# Substitutions in a minibinder against a cyclic nucleotide-binding domain-containing protein

The target is a cyclic nucleotide-binding domain-containing protein from Verrucomicrobiales.

Target sequence: MASLTPLLANFGANELQLLSSYGDSRAHEPGDIIIKQGDENENLFLVLRGQIEVLQEVDGELKRVALLESGDSLGEVSVFDPGPASATVRSVNNSEVWLISKDSLDRLHTANSKVAYRLLKRIATCLSHRLRTMNDKFVDLANR

Starting binder sequence: MSEEGREVIRIFLALLEALFLLKQPANQEEAIEIIRKFYESKYRSLELFRRYMPPSFLEEILRRISKPETIEEVKEELRRIYREYRR

Predicted structure:
Amino acid sequence: MASLTPLLANFGANELQLLSSYGDSRAHEPGDIIIKQGDENENLFLVLRGQIEVLQEVDGELKRVALLESGDSLGEVSVFDPGPASATVRSVNNSEVWLISKDSLDRLHTANSKVAYRLLKRIATCLSHRLRTMNDKFVDLANR
Amino acid sequence: MSEEGREVIRIFLALLEALFLLKQPANQEEAIEIIRKFYESKYRSLELFRRYMPPSFLEEILRRISKPETIEEVKEELRRIYREYRR
């Protein structure tokens, strides 16, 4: 069993077991394609360990547009609006991700609103952190 | 618009969806209040919001979600807005 990320560290054993019944934990080896650009995606992904790269095809070449680490999330929008993936998601090293679909998250919310609330709050916190990190980088580049 | 700007907007809209799931606004007025308060907080604290999401962007979103009558229609309109920035 993979180590808990900071994102999931505050969940008790019963809550983690409940989450495992609504989502899946998947291990990946270096180079594994987790999502291919253009494929239908309905899942939110949380990086539990390792590094995951996000790639987009630009002018016929794959370019890394992001590098995700433990505690980062991906596909937050797909949970709200499933559709074709905008990027390819590939494992850089040995990694583990947890995934949950929109339908499963909705069912979790009905079955245990407290656990669903805590998960959603953690996801929103991760997105807010991503936005702050982007802003800090933007400010740093402006100040060179 | 740059890819950075589109990404900032997509994150903002995804956060709004998450906020709606967490706060469960009952109607259009509550939804508008959530959006406005969240936008104003980030506009004050983040240069990227000032760069890519001027007040006119907020007013356009509010204009579009003021037309639907139900909260479910408001949520669907927000998803339409998101899709405009997806690609």
């Amino acid at each position: 069993m993979a180590s808990l990320t900071p994102l999931l560290a505050n969940f008790g054993a019963n809550e983690l077991q409940l989450l495992s019944s609504y989502g899946d934990s998947r291990a990946h080896e270096p180079g594994d394609i987790i999502i291919k650009q253009g494929d239908e995606n309905e899942n939110l992904f949380l990086v539990l360990r390792g590094q995951i790269e996000v790639l987009q095809e630009v002018d016929g070449e794959l370019k890394r547009v992001a590098l995700l680490e433990s505690g980062d999330s991906l596909g937050e929008v797909s949970v709200f609006d499933p559709g074709p993936a905008s990027a390819t998601v590939r494992s850089v090293n040995n990694s583990e991700v947890w995934l949950i679909s929109k339908d499963s998250l909705d069912r979790l919310h009905t079955a245990n609103s407290k656990v669903a609330y805590r998960l959603l709050k953690r996801i929103a916190t991760c997105l807010s952190h991503r936005l702050r990190t982007m802003n800090d980088k933007f400010v740093d580049l402006a100040n060179r | 618009m740059s890819e950075e700007g589109r990404e900032v907007i997509r994150i903002f809209l995804a956060l709004l969806e998450a906020l709606f799931l967490l706060k469960q606004p009952a109607n259009q007025e509550e939804a508008i209040e959530i959006i406005r308060k969240f936008y104003e907080s980030k506009y004050r604290s983040l240069e990227l919001f000032r760069r890519y999401m001027p007040p006119s962007f907020l007013e356009e979103i509010l204009r579009r979600i003021s037309k639907p009558e139900t909260i479910e229609e408001v949520k669907e309109e927000l998803r339409r807005i998101y899709r405009e920035y997806r690609r």

All structures and binding outcomes here are computed predictions, not measurements.

## Phenylalanine in place of Glu4, methionine in place of Glu17, aspartate in place of Glu40

In the starting binder, the initial reference, Glu4 grazes target Met134 and Phe138, Glu17 lies against target Phe80, and Glu40 makes no lasting contact. Swapping in these residues is predicted to leave a much weaker binder. The variant cannot be placed reliably on the target, so contacts offer no explanation.

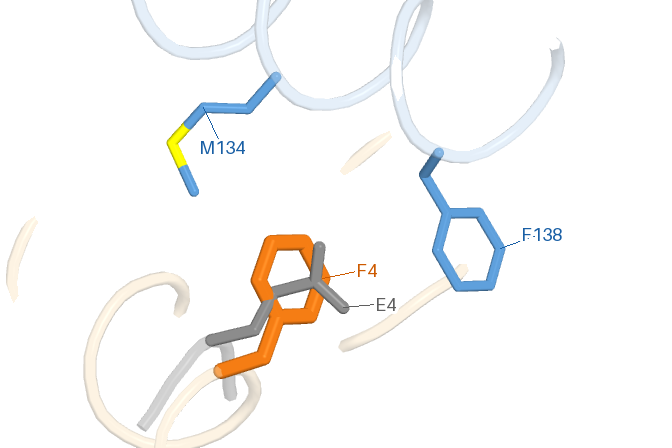
Phenylalanine in place of Glu4, overlaid on the reference pose near target Met134 and Phe138 (old side chain gray, new orange, target blue). Throughout, dashed lines are the polar contacts of just the one model drawn; some don't hold up in repeat predictions, and the text doesn't count them.

## Phenylalanine in place of Glu4, glutamate in place of Leu21, proline in place of Glu47

Besides Glu4, this variant changes Leu21, which touches target Phe80 and Leu120, and Glu47, which touches target Phe138 and Val139 and makes a backbone hydrogen bond to Asn135. The combination appears beneficial to predicted binding and becomes the reference.

Phe4 packs against target Met134 and Phe138, and Glu21 retains Leu120. Pro47 keeps its packing without the hydrogen bond, and may stabilize the start of the binder's third helix. No single substitution can be credited.

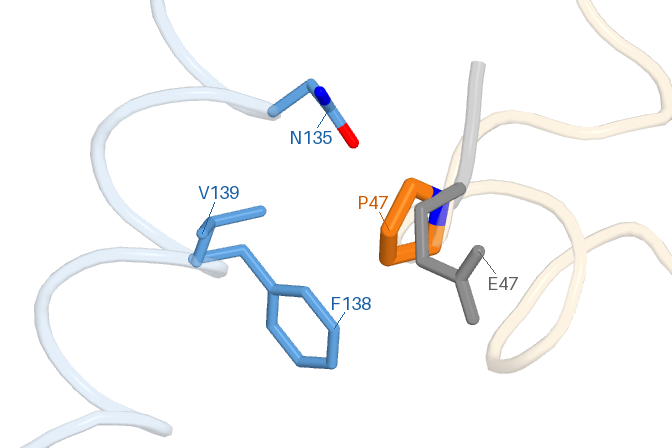
Proline in place of Glu47, with target Asn135, Phe138 and Val139.

## Asparagine in place of Leu15, leucine in place of Phe49, lysine in place of Glu69

Binder Leu15 rests on target Ala124, Leu127 and Ser128, Phe49 on target Leu131, and Glu69 has no steady partner. The predictions call this set a loss for binding.

Asn15 hydrogen-bonds to target Ser128 but loses Ala124, Leu49 scarcely reaches Leu131, and Lys69 finds no partner. The new bond probably cannot repay the lost nonpolar packing.

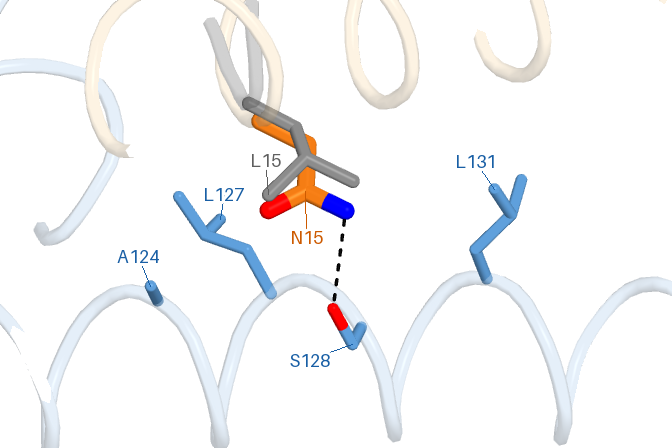
Asparagine in place of Leu15, with target Ala124, Leu127, Ser128 and Leu131.

## Methionine in place of Tyr43, threonine in place of Leu48

Binder Tyr43 hydrogen-bonds to target Ser128 and touches Leu131. Leu48 covers target Met134, Asn135 and Phe138, with a backbone hydrogen bond to Asn135. For this pair, the computed binding verdict is unfavorable.

Met43 has no stable contact, while Thr48 bonds to target Asn135 and keeps Phe138 but loses Met134. The missing tyrosine hydroxyl and the smaller side chain at 48 are both plausible causes.

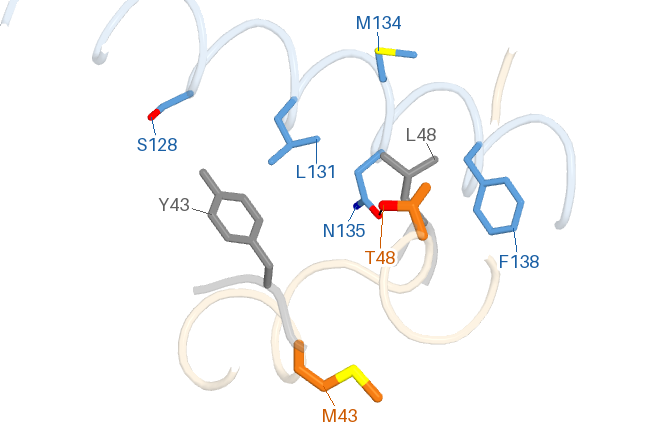
Methionine in place of Tyr43 and threonine in place of Leu48, with target Ser128, Leu131, Met134, Asn135 and Phe138.

## Leucine in place of Val8, serine in place of Glu21

Binder Val8 touches target Met134, and Glu21 touches target Leu120. The predicted call is reduced binding.

Leu8 only brushes target Leu131 and Met134, as Ser21 does Phe80 and Leu120. Binder Tyr43 also loses its hydrogen bond, suggesting a looser fit.

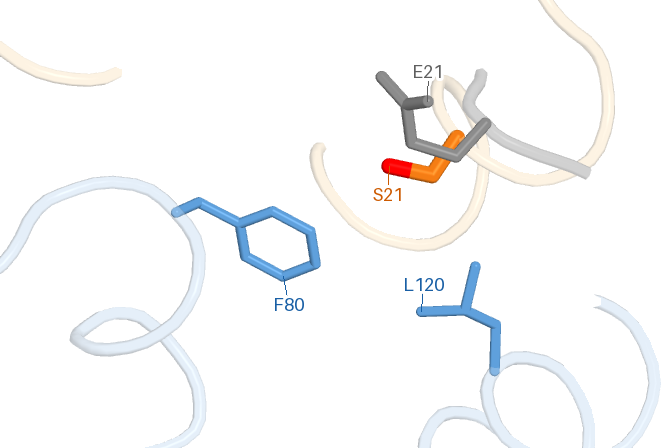
Serine in place of Glu21, with target Phe80 and Leu120.

## Proline in place of Leu22, leucine in place of Phe49, phenylalanine in place of Tyr52

Binder Leu22 sits against target Tyr117, Leu120 and Lys121, Phe49 against target Leu131, and Tyr52 against target Phe138. If these substitutions are introduced, the expected result is severe impairment.

No dependable pose emerges. Proline lacks the amide hydrogen that helical bonding needs and may distort the first helix, though its effect is not isolated.

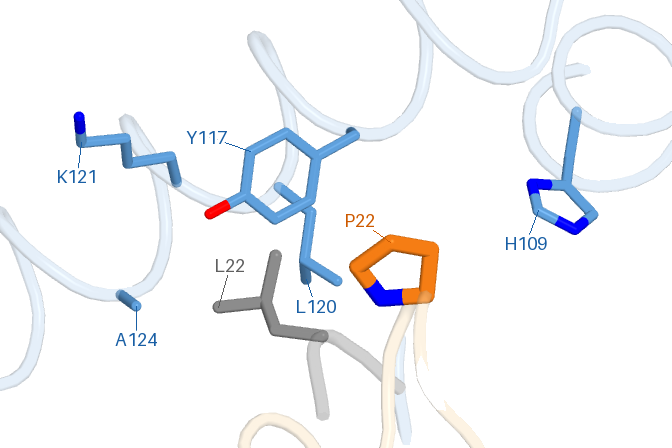
Proline in place of Leu22, with target His109, Tyr117, Leu120, Lys121 and Ala124.

## Leucine in place of Glu21, isoleucine in place of Leu46

Binder Glu21 contacts target Leu120, and the loop residue Leu46 contacts target Asn135. Swapping in this pair is predicted to weaken binding greatly.

Both new residues keep those partners, but binder Phe12 and Phe49 lose target Leu131. These changes do not readily explain so large a decline.

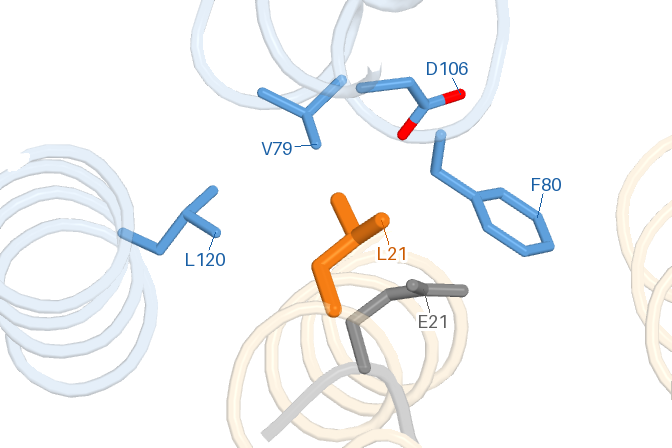
Leucine in place of Glu21, with target Val79, Phe80, Asp106 and Leu120.

## Glutamate in place of Phe4, lysine in place of Glu7

Binder Phe4 covers target Met134 and Phe138, and Glu7 also touches Met134. The pair appears inconsequential for predicted binding, and the reference stands.

Glu4 makes only glancing contact, while Lys7 still reaches target Met134. Unless the effects cancel, the ring at position 4 contributes little.

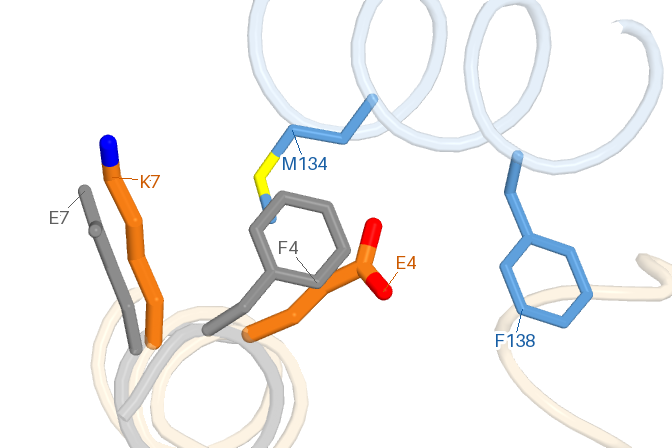
Glutamate in place of Phe4 and lysine in place of Glu7, with target Met134 and Phe138.

## Phenylalanine in place of Val8, arginine in place of Tyr82

Binder Val8 touches target Met134, and Tyr82, in the fifth helix, touches target Val77 and Asp81. The predictions make this a large win for binding, and it becomes the reference.

Phe8 spans target Leu131 and Met134. Arg82 forms a salt bridge with target Asp81 and a hydrogen bond to the Phe80 backbone. Binder Arg10 also pairs with Asp81, while Ile11 and Ala14 gain contact with Asp81 and Phe80, respectively. Fuller nonpolar packing and charge complementarity may both contribute.

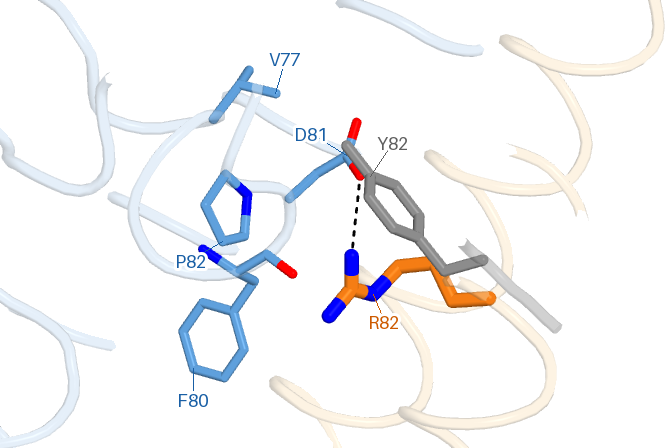
Arginine in place of Tyr82, with target Val77, Phe80, Asp81 and Pro82.

## Tyrosine in place of Glu21, phenylalanine in place of Leu48

Binder Glu21 now touches target Phe80 and Leu120 and forms a salt bridge with Lys102, close to the like-charged Asp106. Leu48 covers target Met134, Asn135 and Phe138. Here the computed binding verdict is strongly unfavorable.

Tyr21 hydrogen-bonds to target Lys102 and Asp106 but cannot form the salt bridge. Phe48 leaves target Met134 and reaches Val139 and Ala142. The lost charge pair or the added bulk could be responsible.

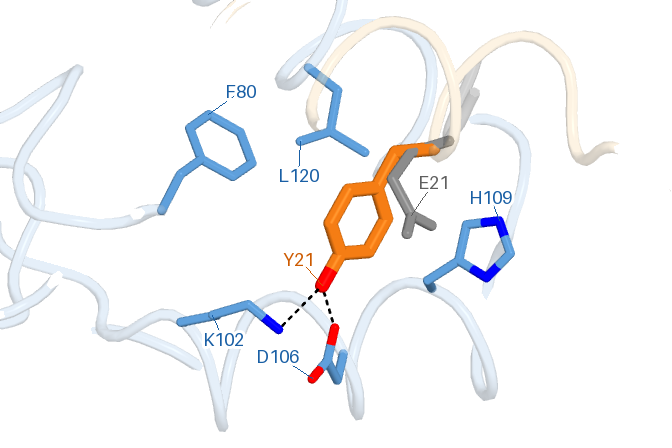
Tyrosine in place of Glu21, with target Phe80, Lys102, Asp106, His109 and Leu120.

## Leucine in place of Phe8, serine in place of Ala14

Binder Phe8 bridges target Leu131 and Met134, and Ala14 meets target Phe80 and Leu127. The predicted call is weaker binding.

Leu8 retains only Met134, and Ser14 only Leu127. Leucine probably fills less space than the ring, and a hydroxyl may suit these nonpolar neighbors poorly.

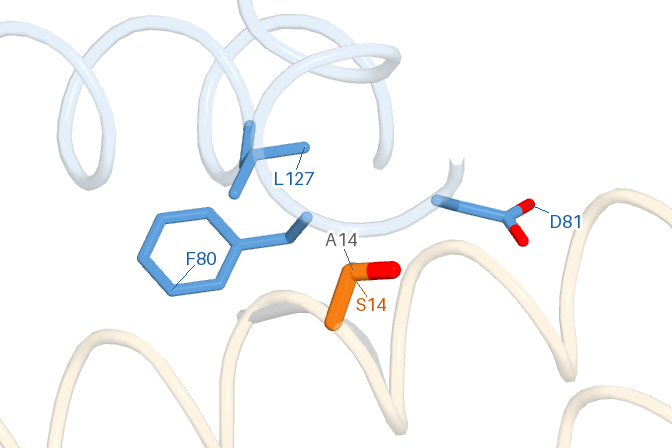
Serine in place of Ala14, with target Phe80, Asp81 and Leu127.

## Valine in place of Phe8, serine in place of Tyr43

Binder Phe8 lies on target Leu131 and Met134, and Tyr43 hydrogen-bonds to target Ser128. With these substitutions, binding is expected to be heavily impaired.

Val8 loses Leu131, and Ser43 makes no steady contact. Serine has a hydroxyl but is presumably too short to reach the target.

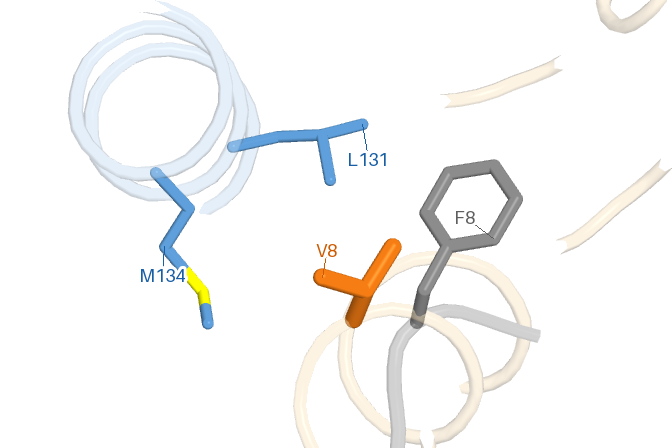
Valine in place of Phe8, with target Leu131 and Met134.

## Aspartate in place of Glu7, valine in place of Ala14, isoleucine in place of Leu46

Binder Glu7 forms a salt bridge with target Arg130 and touches Met134. Ala14 meets target Phe80 and Leu127, and Leu46 meets target Asn135. Swapping in all three should, by prediction, leave a far weaker binder.

The shorter Asp7 loses the salt bridge, and Val14 trades target Leu127 for Val77, perhaps displacing the helix. Ile46 adds target Leu131, yet both variants carrying it fare badly.

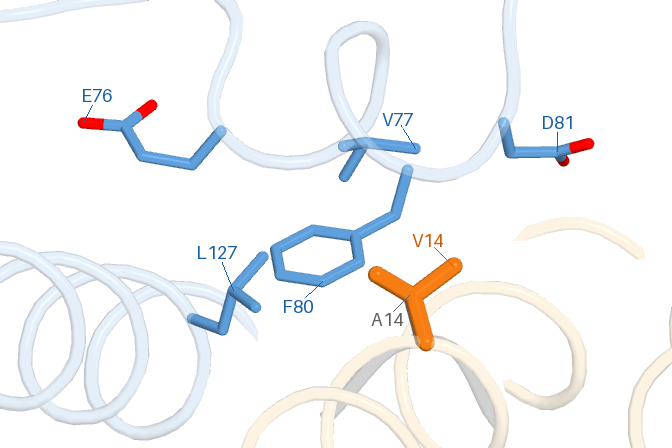
Valine in place of Ala14, with target Glu76, Val77, Phe80, Asp81 and Leu127.

## Valine in place of Arg10, tryptophan in place of Glu17, valine in place of Leu22

Binder Arg10 pairs with target Asp81, Glu17 touches target Phe80, and Leu22 touches target Tyr117, Leu120 and Lys121. The set appears highly detrimental to predicted binding.

Val10 merely grazes target Val77, Trp17 adds no partner, and Val22 loses Lys121. The salt bridges from binder positions 7 and 10 both disappear, which likely contributes.

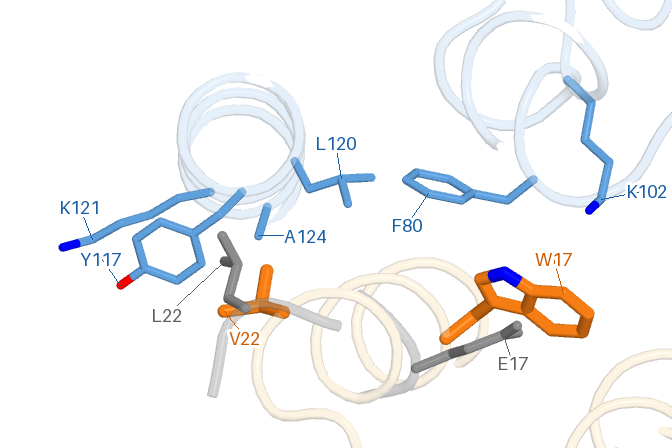
Tryptophan in place of Glu17 and valine in place of Leu22, with target Phe80, Lys102, Tyr117, Leu120, Lys121 and Ala124.

## Glutamate in place of Ala18, alanine in place of Arg86

Binder Ala18 rests on target Phe80, and Arg86 forms a salt bridge with target Glu40. The predictions call this a heavy loss for binding.

The pose becomes uncertain. Glu18 would probably push a charge into a tight nonpolar site, and Ala86 cannot form a salt bridge.

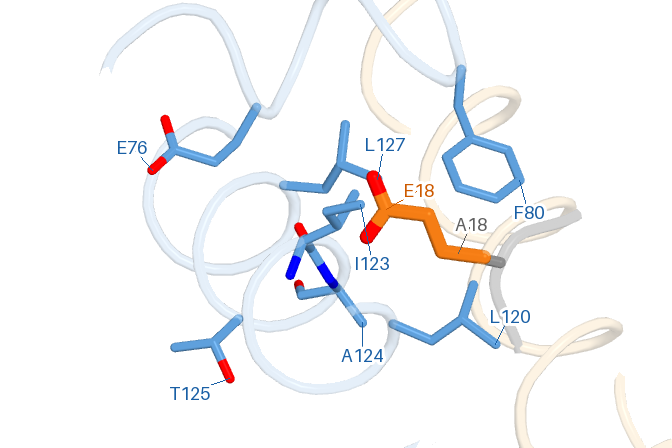
Glutamate in place of Ala18, overlaid on the reference pose near target Phe80, Leu120, Ile123, Ala124 and Leu127.

## Methionine in place of Phe12, histidine in place of Glu21

Binder Phe12 touches target Leu131, while Glu21 touches target Phe80 and Leu120 and pairs with Lys102. For this pair, the modelled binding verdict is very unfavorable.

Met12 keeps Leu131, and His21 keeps Phe80 and Leu120 but loses Lys102. Binder Arg10 also loses its salt bridge to target Asp81, so weaker charge pairing is a plausible cause.

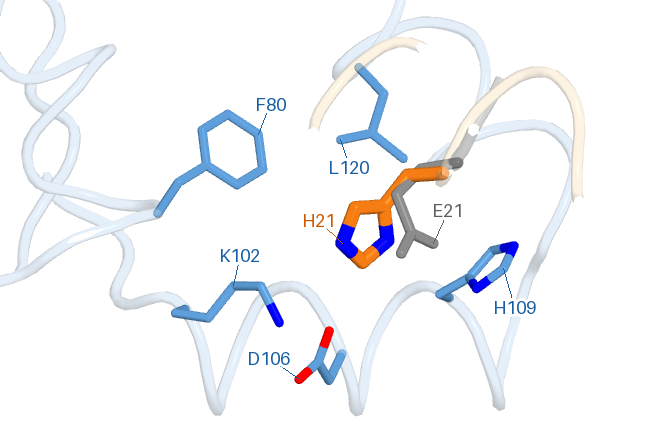
Histidine in place of Glu21, with target Phe80, Lys102, Asp106, His109 and Leu120.

## Valine in place of Phe4, histidine in place of Leu15, leucine in place of Pro47

Binder Phe4 covers target Met134 and Phe138, Leu15 covers target Ala124, Leu127 and Ser128, and Pro47 covers target Phe138 and Val139. The predicted call is sharply reduced binding.

Val4 barely reaches Met134. His15 keeps its neighbors and bonds to the target Ala124 backbone, and Leu47 restores the backbone bond to target Asn135. As with asparagine, a polar residue at 15 may be costly despite its hydrogen bond.

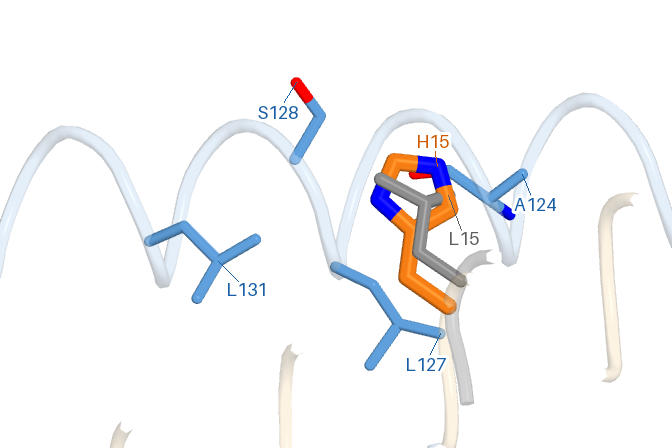
Histidine in place of Leu15, with target Ala124, Leu127, Ser128 and Leu131.

## Asparagine in place of Leu22, aspartate in place of Leu48

Binder Leu22 lies against target Tyr117, Leu120 and Lys121, and Leu48 against target Met134, Asn135 and Phe138. If both are replaced, the predicted result is major impairment.

No reliable complex is obtained, probably because two nonpolar anchors become polar at once.

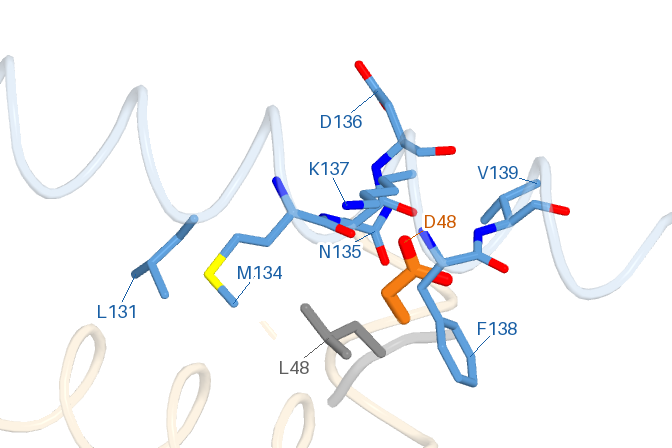
Aspartate in place of Leu48, overlaid on the reference pose near target Leu131, Met134, Asn135 and Phe138.

## The resulting design and the target's preferences

The best design carries Phe4, Phe8, Glu21, Pro47 and Arg82. It has a confidently modelled interface and is predicted to bind far better than the starting binder.

Final binder sequence: MSEFGREFIRIFLALLEALFELKQPANQEEAIEIIRKFYESKYRSLPLFRRYMPPSFLEEILRRISKPETIEEVKEELRRIRREYRR

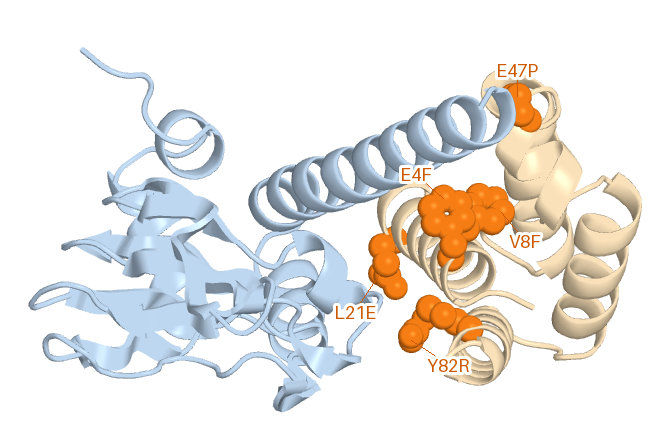
The final complex, with the target pale blue, the binder pale orange and side chains that differ from the start as orange spheres.

Because substitutions come in groups, preferences at single positions are inferences. The predictions favor a nonpolar face on the binder's first helix: phenylalanine at 8 over target Leu131 and Met134, leucines at 15 and 22, and small alanines at 14 and 18 against target Phe80. Binder Leu48 extends this packing to target Phe138, and Tyr43 supplies a hydroxyl with the reach to meet target Ser128. Position 4 seems more tolerant.

Around this core, the predictions favor complementary charges: binder Arg10 and Arg82 at target Asp81, Glu7 at target Arg130, Glu21 at target Lys102, and Arg86 at target Glu40. They disfavor variants that remove these pairs, put polar residues at 15, 22 or 48, enlarge 14 or 18, shrink 8, or place proline at 22 or isoleucine at 46.